# Nanobody replacements at the surface of Death-on-curing protein

The nanobody covered a largely helical surface of Death-on-curing protein, where acidic and polar side chains lay beside an aromatic loop. All structures and outcomes described here came from a structure prediction model, and binding was never measured.

Target sequence: MTDDVAYPSVELILDLHEQIVDEGDATEPGVRSEDAIESAVQYVSEGYFGEVPQTLHEKAVHLMRLLVADHPFVDGNKRTALRTVVVFYMLNGRTFDYGDEIRALLHRFATDEAAVDTETAVIYFRACARRN

Starting nanobody (VHH) sequence: EVQLVESGGGLVQPGGSLTLSCAASGFDVRFNPMAWYRQAPGKKRELVAGIASFGITKYMDSVKGRFTISRDNAKNSVYLQMNSLRAEDTAVYYCARLRYVSSGGGEYTVSWGQGTLVTVSS

Modelled complex:
Amino acid sequence: MTDDVAYPSVELILDLHEQIVDEGDATEPGVRSEDAIESAVQYVSEGYFGEVPQTLHEKAVHLMRLLVADHPFVDGNKRTALRTVVVFYMLNGRTFDYGDEIRALLHRFATDEAAVDTETAVIYFRACARRN
Amino acid sequence: EVQLVESGGGLVQPGGSLTLSCAASGFDVRFNPMAWYRQAPGKKRELVAGIASFGITKYMDSVKGRFTISRDNAKNSVYLQMNSLRAEDTAVYYCARLRYVSSGGGEYTVSWGQGTLVTVSS
């Protein structure tokens, strides 16, 4: 049986965004759509219409993708998405030890989401997500 | 306030086509799972087609290839294009917004429209 996966709450994601706004001199505060945050968490946890990401790494990739592509915040979407995935892995007993490729991936999700090969991203996340 | 207003139902001949529309207010259709359900007399309400974020769609087997669900984010509306209609498609069609309960039990709440009647008859 698949072990239970721990998910970040909508409130945790909002808190992470506030931290990023506080850290950035030019980062504009604001939540454009809380529904987009709720939708992302719901999709990776329960899915829609019986379709749900199956593995921890698929869930992580889709969580990052959705938090970037749906632009739930006025600013800081990429940084918030990355931090959220770091926390997601931590909640699930892993350390997300990503390299420089993560910047390009975040940019692609922000600008050309449809062009990102999900399977390739999942392979990359799996390679970066070390067990604790 | 969440509101869903269906339109486009009517009487149509077998083999004909009809487009149902659902105008939503009080929420953004882009980020909420939306669906069309139908209920024939004496039958349970059943899922016909669903659409969620990022183009995720689902169709009941009997309507695949004949019906297409779509949405227009700018108009905050959802549509059901029904082609090659059959007598068994006769039902009241309901637009619905689904919102999953955060408890993780697979439960969701449904906000319903008033329904629009589709009759397929010679």
């Amino acid at each position: 049986m698949t072990d239970d996966v721990a998910y970040p709450s909508v409130e945790l994601i909002l808190d992470l965004h506030e931290q990023i706004v506080d850290e950035g001199d030019a980062t504009e505060p604001g939540v454009r759509s809380e529904d987009a945050i709720e939708s992302a968490v719901q999709y990776v946890s329960e899915g829609y219409f019986g379709e749900v990401p199956q593995t921890l790494h698929e869930k992580a990739v889709h969580l990052m993708r959705l938090l970037v592509a749906d632009h739930p915040f006025v600013d800081g979407n990429k940084r918030t998405a990355l931090r959220t995935v770091v926390v997601f892995y931590m909640l699930n007993g892993r350390t997300f030890d990503y390299g420089d490729e993560i910047r390009a991936l975040l940019h692609r999700f922000a600008t050309d989401e449809a062009a990102v090969d999900t399977e390739t991203a999942v392979i990359y996340f799996r390679a970066c997500a070390r067990r604790n | 306030e969440v509101q869903l207003v269906e339109s486009g139902g009517g009487l149509v001949q077998p083999g004909g086509s009809l487009t149902l529309s659902c105008a939503a207010s009080g929420f953004d259709v882009r980020f909420n799972p939306m669906a069309w359900y139908r209920q024939a007399p004496g039958k349970k309400r059943e899922l016909v087609a669903g659409i969620a974020s990022f183009g995720i769609t689902k169709y009941m087997d009997s309507v695949k290839g004949r019906f297409t669900i779509s949405r227009d984010n700018a108009k905050n509306s959802v549509y059901l294009q029904m082609n090659s209609l059959r007598a068994e498609d006769t039902a009241v069609y309901y637009c619905a917004r689904l919102r999953y309960v955060s408890s993780g039990g697979g439960e969701y709440t449904v906000s319903w429209g008033q329904g629009t009647l589709v009759t397929v008859s010679s």

Residues were numbered sequentially along each chain, not by an antibody scheme. Each step made one replacement in the running best, initially the starting nanobody, and was compared with it.

## 1. I56→K

The CDR2 replacement I56→K came out behind in the prediction and was dropped. Isoleucine had rested against target Y43, whereas the lysine variant could not be placed with confidence. A flexible, charged side chain was probably a poor substitute for a compact hydrophobic one beside that ring.

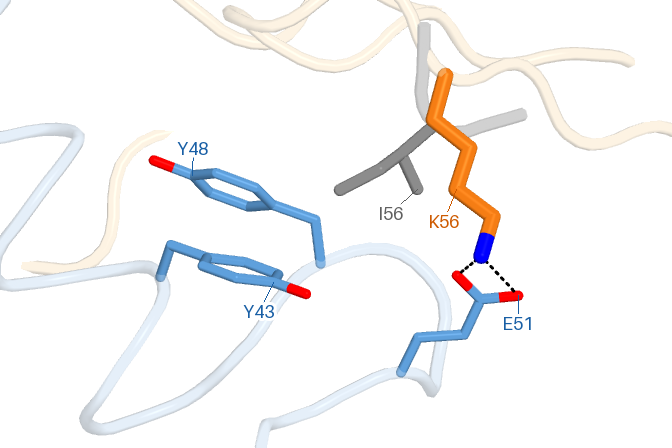
Binder I56→K near target Y43, Y48 and E51, with the old side chain gray, the new one orange and target residues blue. The close-ups each come from a single predicted structure, whose polar contacts are dashed; a bond that most other predictions lack is treated as absent in the text.

## 2. Y100→I

Predicted binding was weaker with Y100→I in CDR3, so tyrosine stayed. Its ring had lain against target Q42 and Y48, and no reliable arrangement emerged with isoleucine. The shorter, branched side chain may have lacked the reach or polarity for this site.

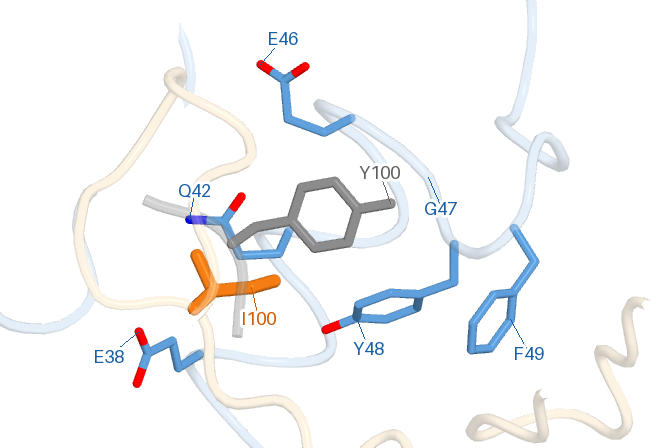
Binder Y100→I, with target residues including Q42, Y48 and F49.

## 3. Y100→R

At the same position, Y100→R left predicted binding about level and was not adopted. Arginine kept the contact with target Q42 but leaned on E46 in place of Y48. Taken with step 2, this suggested that the site accepted long side chains with flat, polar ends.

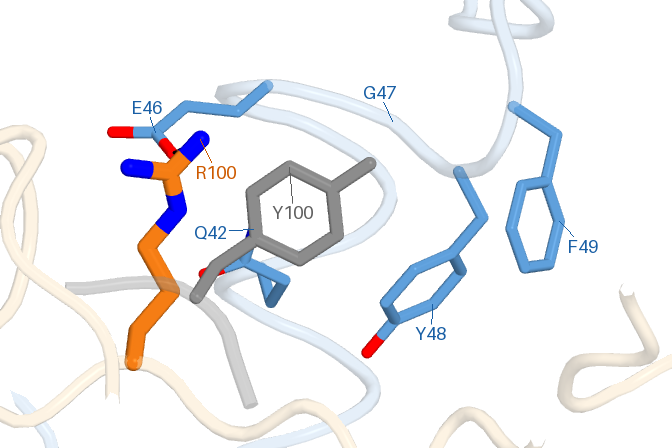
Binder Y100→R beside target Q42, E46 and Y48.

## 4. S53→T

S53→T in CDR2 came out ahead in the prediction and entered the running best. Serine had formed a hydrogen bond with target S39, while threonine only grazed S39 and Y48. Elsewhere, binder R99 gained a salt bridge to target D35. The added methyl group may have adjusted how the loops sat, since threonine's own contacts did not explain the gain.

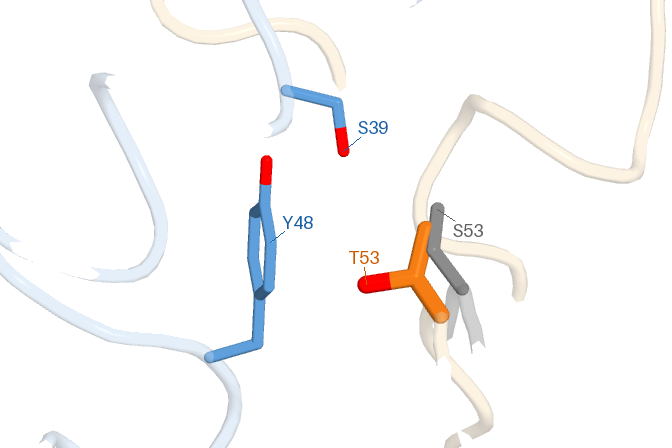
Binder S53→T next to target S39 and Y48.

## 5. F31→N

With F31→N in CDR1, predicted binding was far weaker, and the replacement was discarded. The phenyl ring had spread across target S33, D35, A36 and D70; with asparagine, the binding arrangement was uncertain. Although this patch was mostly polar, it apparently favored broad coverage over a small hydrogen-bonding group.

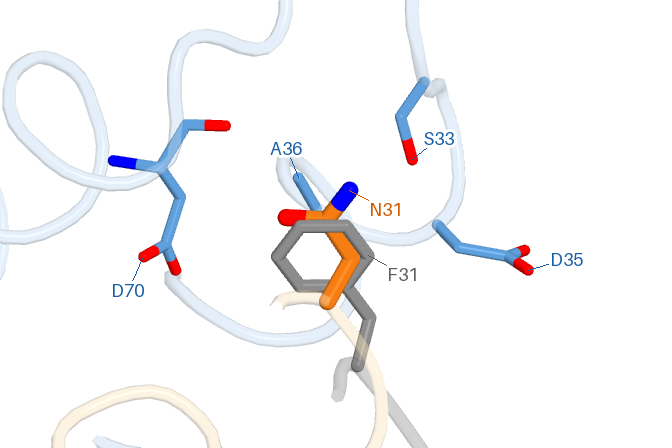
Binder F31→N among target S33, D35, A36 and D70.

## 6. T53→I

The CDR2 variant T53→I fell behind in the prediction, leaving threonine in place. Threonine had lightly touched target S39 and Y48, and isoleucine gave no dependable model of the complex. Both branch close to the backbone, so the difference plausibly lay in isoleucine's extra bulk or missing hydroxyl.

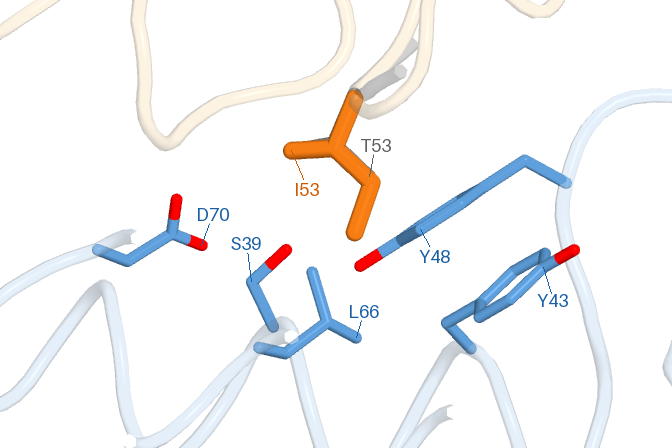
Binder T53→I with target S39, Y43, Y48, L66 and D70.

## 7. N32→F

N32→F in CDR1 strengthened predicted binding and was carried forward. Asparagine, hydrogen-bonded to target D35 at the start, by now only brushed it, whereas phenylalanine packed against it. The backbone of binder F31 gained a hydrogen bond to target S39, and binder T53 and F54 settled against target Y48 and Y43, respectively.

Binder F54 lost its contact with target E113, and binder R99 its salt bridge to D35. The benefit may therefore have come from a reseating of the loops as well as from the ring itself.

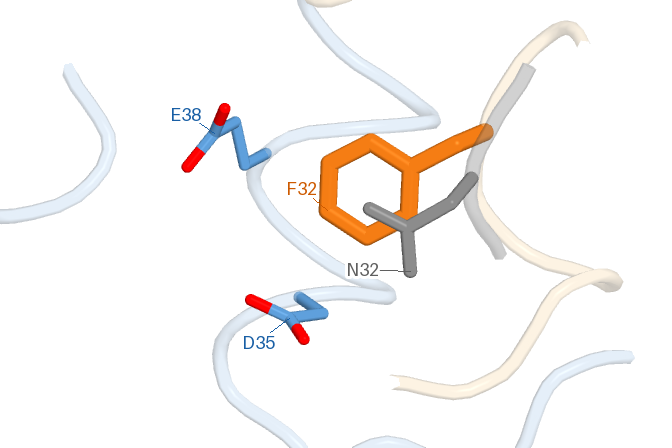
Binder N32→F beside target D35 and E38.

## 8. T57→S

The prediction put T57→S in CDR2 behind the running best, which was retained. Neither side chain touched the target consistently, but neighboring binder I56 lost its packing against target F49. Threonine favors an extended backbone and may have helped hold its neighbor in position.

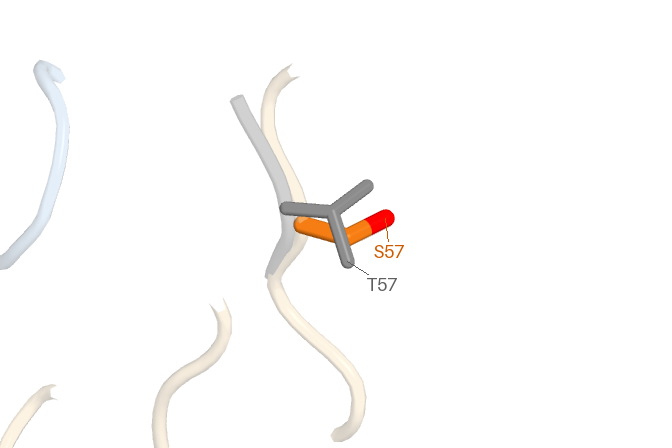
Binder T57→S, with no target residue close enough to be drawn.

## 9. P33→V

P33→V in CDR1 came out far behind in the prediction and was set aside. Proline had sat against target Y48 and F49, and the valine variant had no trustworthy placement. Because valine is also small and nonpolar, the loss pointed to a role for proline's ring shape or its restraint of the backbone.

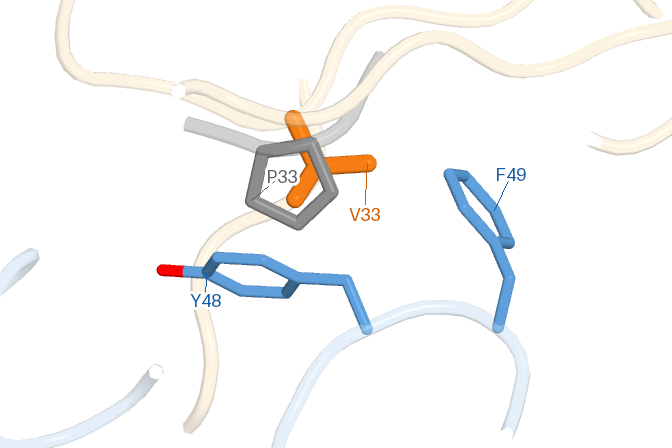
Binder P33→V near target Y48 and F49.

## 10. S103→G

Predicted binding was stronger after S103→G in CDR3, and this variant became the running best. Serine had made no lasting contact, while glycine just reached target E46. So faint a contact was unlikely to be the whole explanation; glycine's backbone freedom may have let the loop approach more comfortably.

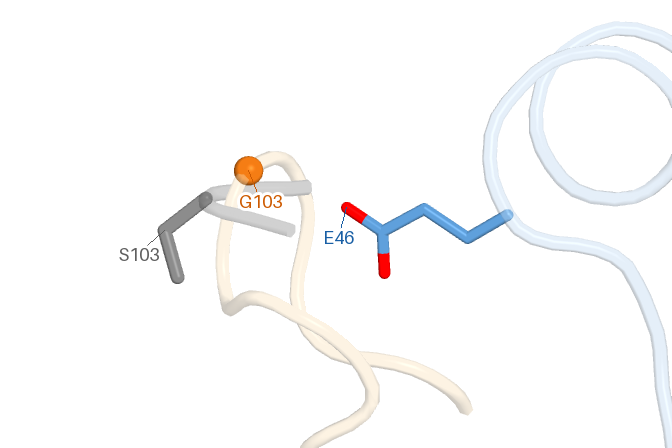
Binder S103→G near target E46.

## 11. G50→Y

Binder G50→Y in CDR2 made predicted binding much weaker, and glycine was kept. It had been in marginal contact with target F49, and the tyrosine variant yielded no convincing complex. There was probably too little room for a large ring between the nanobody and the target's aromatic loop.

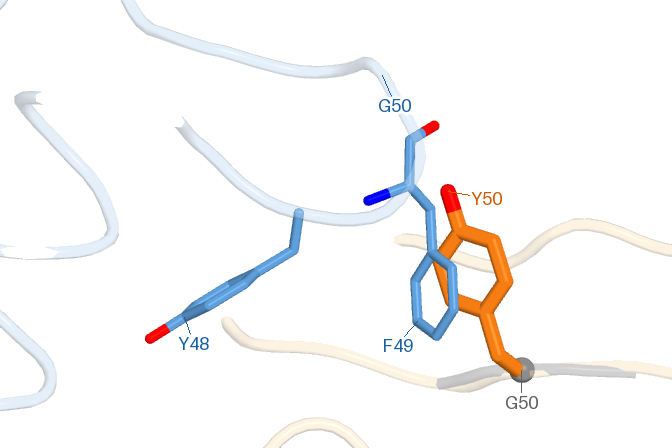
Binder G50→Y, laid onto the earlier design's pose, with target Y48, F49 and G50.

## 12. F31→N

F31→N, now made in a running best that included F32 and G103, came out far behind in the prediction and was dropped. Binder F31 had covered target D35, A36 and D70 while its backbone hydrogen-bonded to S39. The asparagine variant again could not be positioned reliably, suggesting that the adjacent F32 did not compensate for the missing ring.

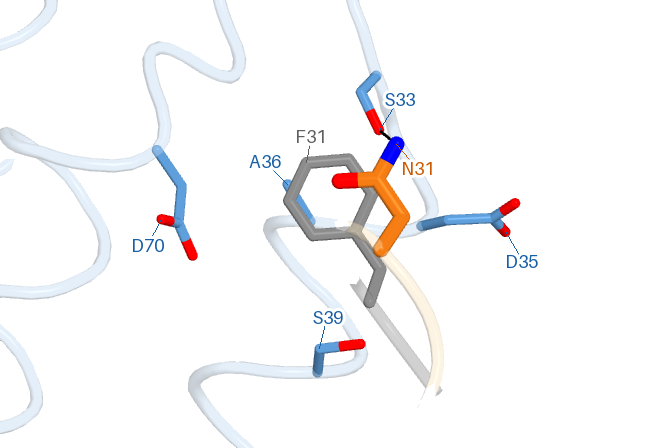
Binder F31→N with target S33, D35, A36, S39 and D70.

## 13. A52→Y

For A52→Y in CDR2, predicted binding was far weaker, so alanine remained. Tyrosine preserved alanine's contacts with target Y48 and F49, reached Y43 and formed a hydrogen bond to S39. Binder F31 and F54 also picked up target S33 and E113, respectively.

However, binder T53 lost its packing against target Y43 and Y48, and F54 lost Y43. The large ring seemingly made its own contacts at the expense of its neighbors' fit.

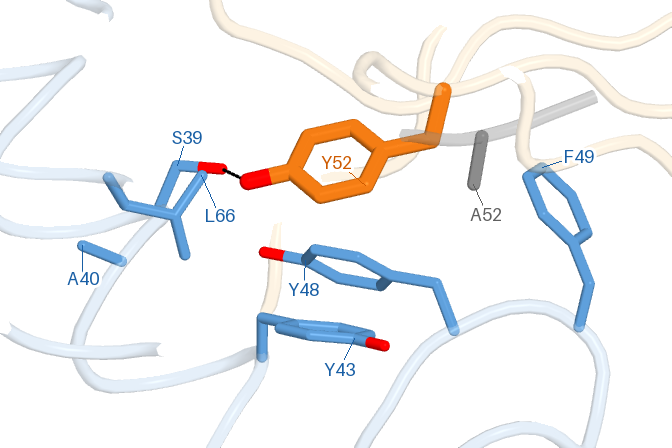
Binder A52→Y among target S39, Y43, Y48 and F49.

## 14. G105→R

G105→R in CDR3 made little difference to the prediction, and the running best stood. Glycine's backbone hydrogen bond to target E46 gave way to glancing contacts with D3 and E46. Arginine formed no salt bridge with either acid, and any attraction may merely have offset the lost bond.

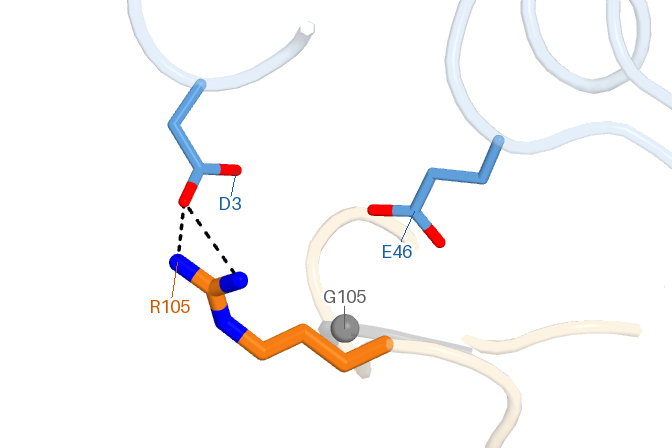
Binder G105→R near target D3 and E46.

## 15. F32→Y

In CDR1, F32→Y finished far behind in the prediction and was not kept. Tyrosine lay against target D35 as phenylalanine had, and added a hydrogen bond to it. The contacts did not explain the loss, although stripping water from the hydroxyl and carboxylate may have cost more than the bond returned.

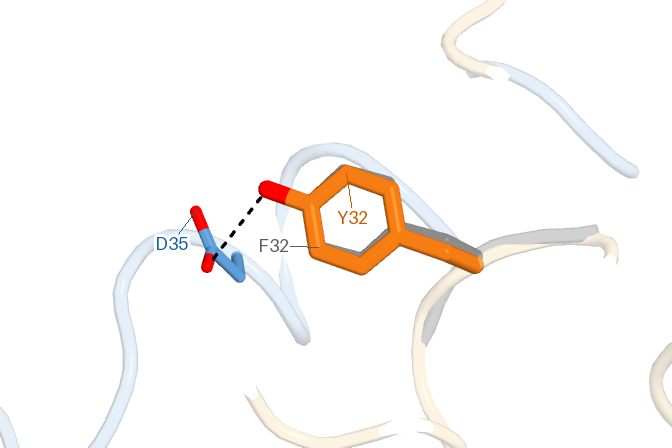
Binder F32→Y beside target D35.

## 16. F54→I

The CDR2 replacement F54→I gave stronger predicted binding and joined the running best. Phenylalanine had contacted target Y43, R65 and L66; isoleucine held on to Y43 and R65 but not L66. The smaller hydrophobic side chain may have fitted more easily, though the contacts alone showed no advantage.

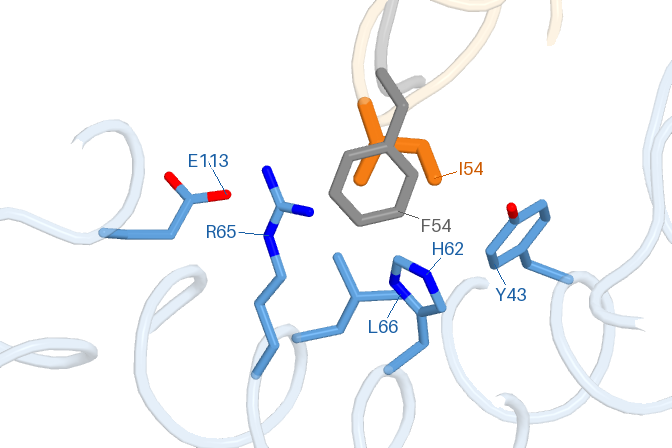
Binder F54→I with target Y43, H62, R65, L66 and E113.

## 17. K58→E

K58→E in CDR2 weakened predicted binding, and lysine was retained. Both side chains rested against target F49, so that contact did not distinguish them. Charge was a plausible cause, as glutamate brought a negative group toward an already acidic surface.

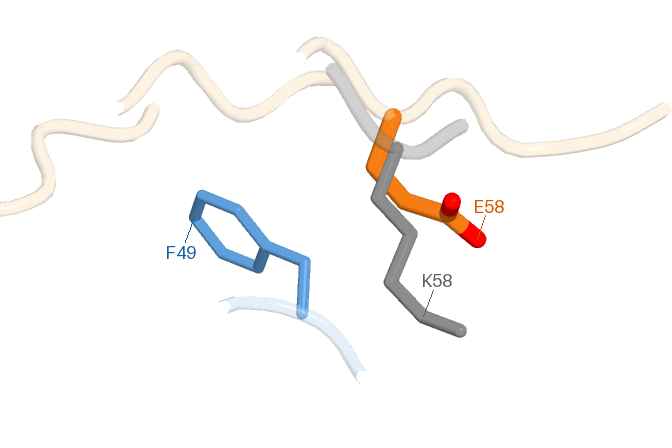
Binder K58→E next to target F49.

## The final design

The best design overall combined N32→F, S53→T, F54→I and S103→G. It came out far ahead of the starting nanobody in the prediction, with a confidently modelled interface.

Final nanobody sequence: EVQLVESGGGLVQPGGSLTLSCAASGFDVRFFPMAWYRQAPGKKRELVAGIATIGITKYMDSVKGRFTISRDNAKNSVYLQMNSLRAEDTAVYYCARLRYVSGGGGEYTVSWGQGTLVTVSS

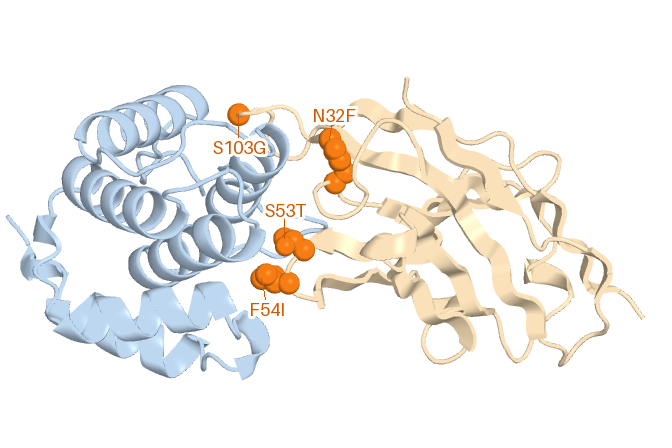
The final complex, with the target pale blue, the binder pale orange and side chains that differ from the start as orange spheres.

## What the predictions favored

The predictions favored close, mostly nonpolar packing around target Y43, Y48 and F49, supplied by binder P33, A52, T53, I54, I56, K58, L98 and Y100. Among the side chains tried, the preferred ones on the binder were proline at 33, small residues at 50 and 52, threonine at 53 and at the supporting position 57, and isoleucine at 54 and 56. Position 100 accepted the long side chain of either tyrosine or arginine.

Near target D35, phenylalanine was favored at both binder positions 31 and 32. The backbone of binder G103 hydrogen-bonded to target E46 in the final model. Binder R30 and R99 formed salt bridges with target D70 and E38, respectively, although neither arginine was tested by replacement.

The largest predicted losses came from tyrosine at binder positions 32, 50 or 52, asparagine at 31 and valine at 33. The predictions also disfavored isoleucine at 53 or 100, lysine at 56, serine at 57 and glutamate at 58. Overall, they appeared to favor side chains sized to the available space over those that simply added contacts or hydrogen bonds.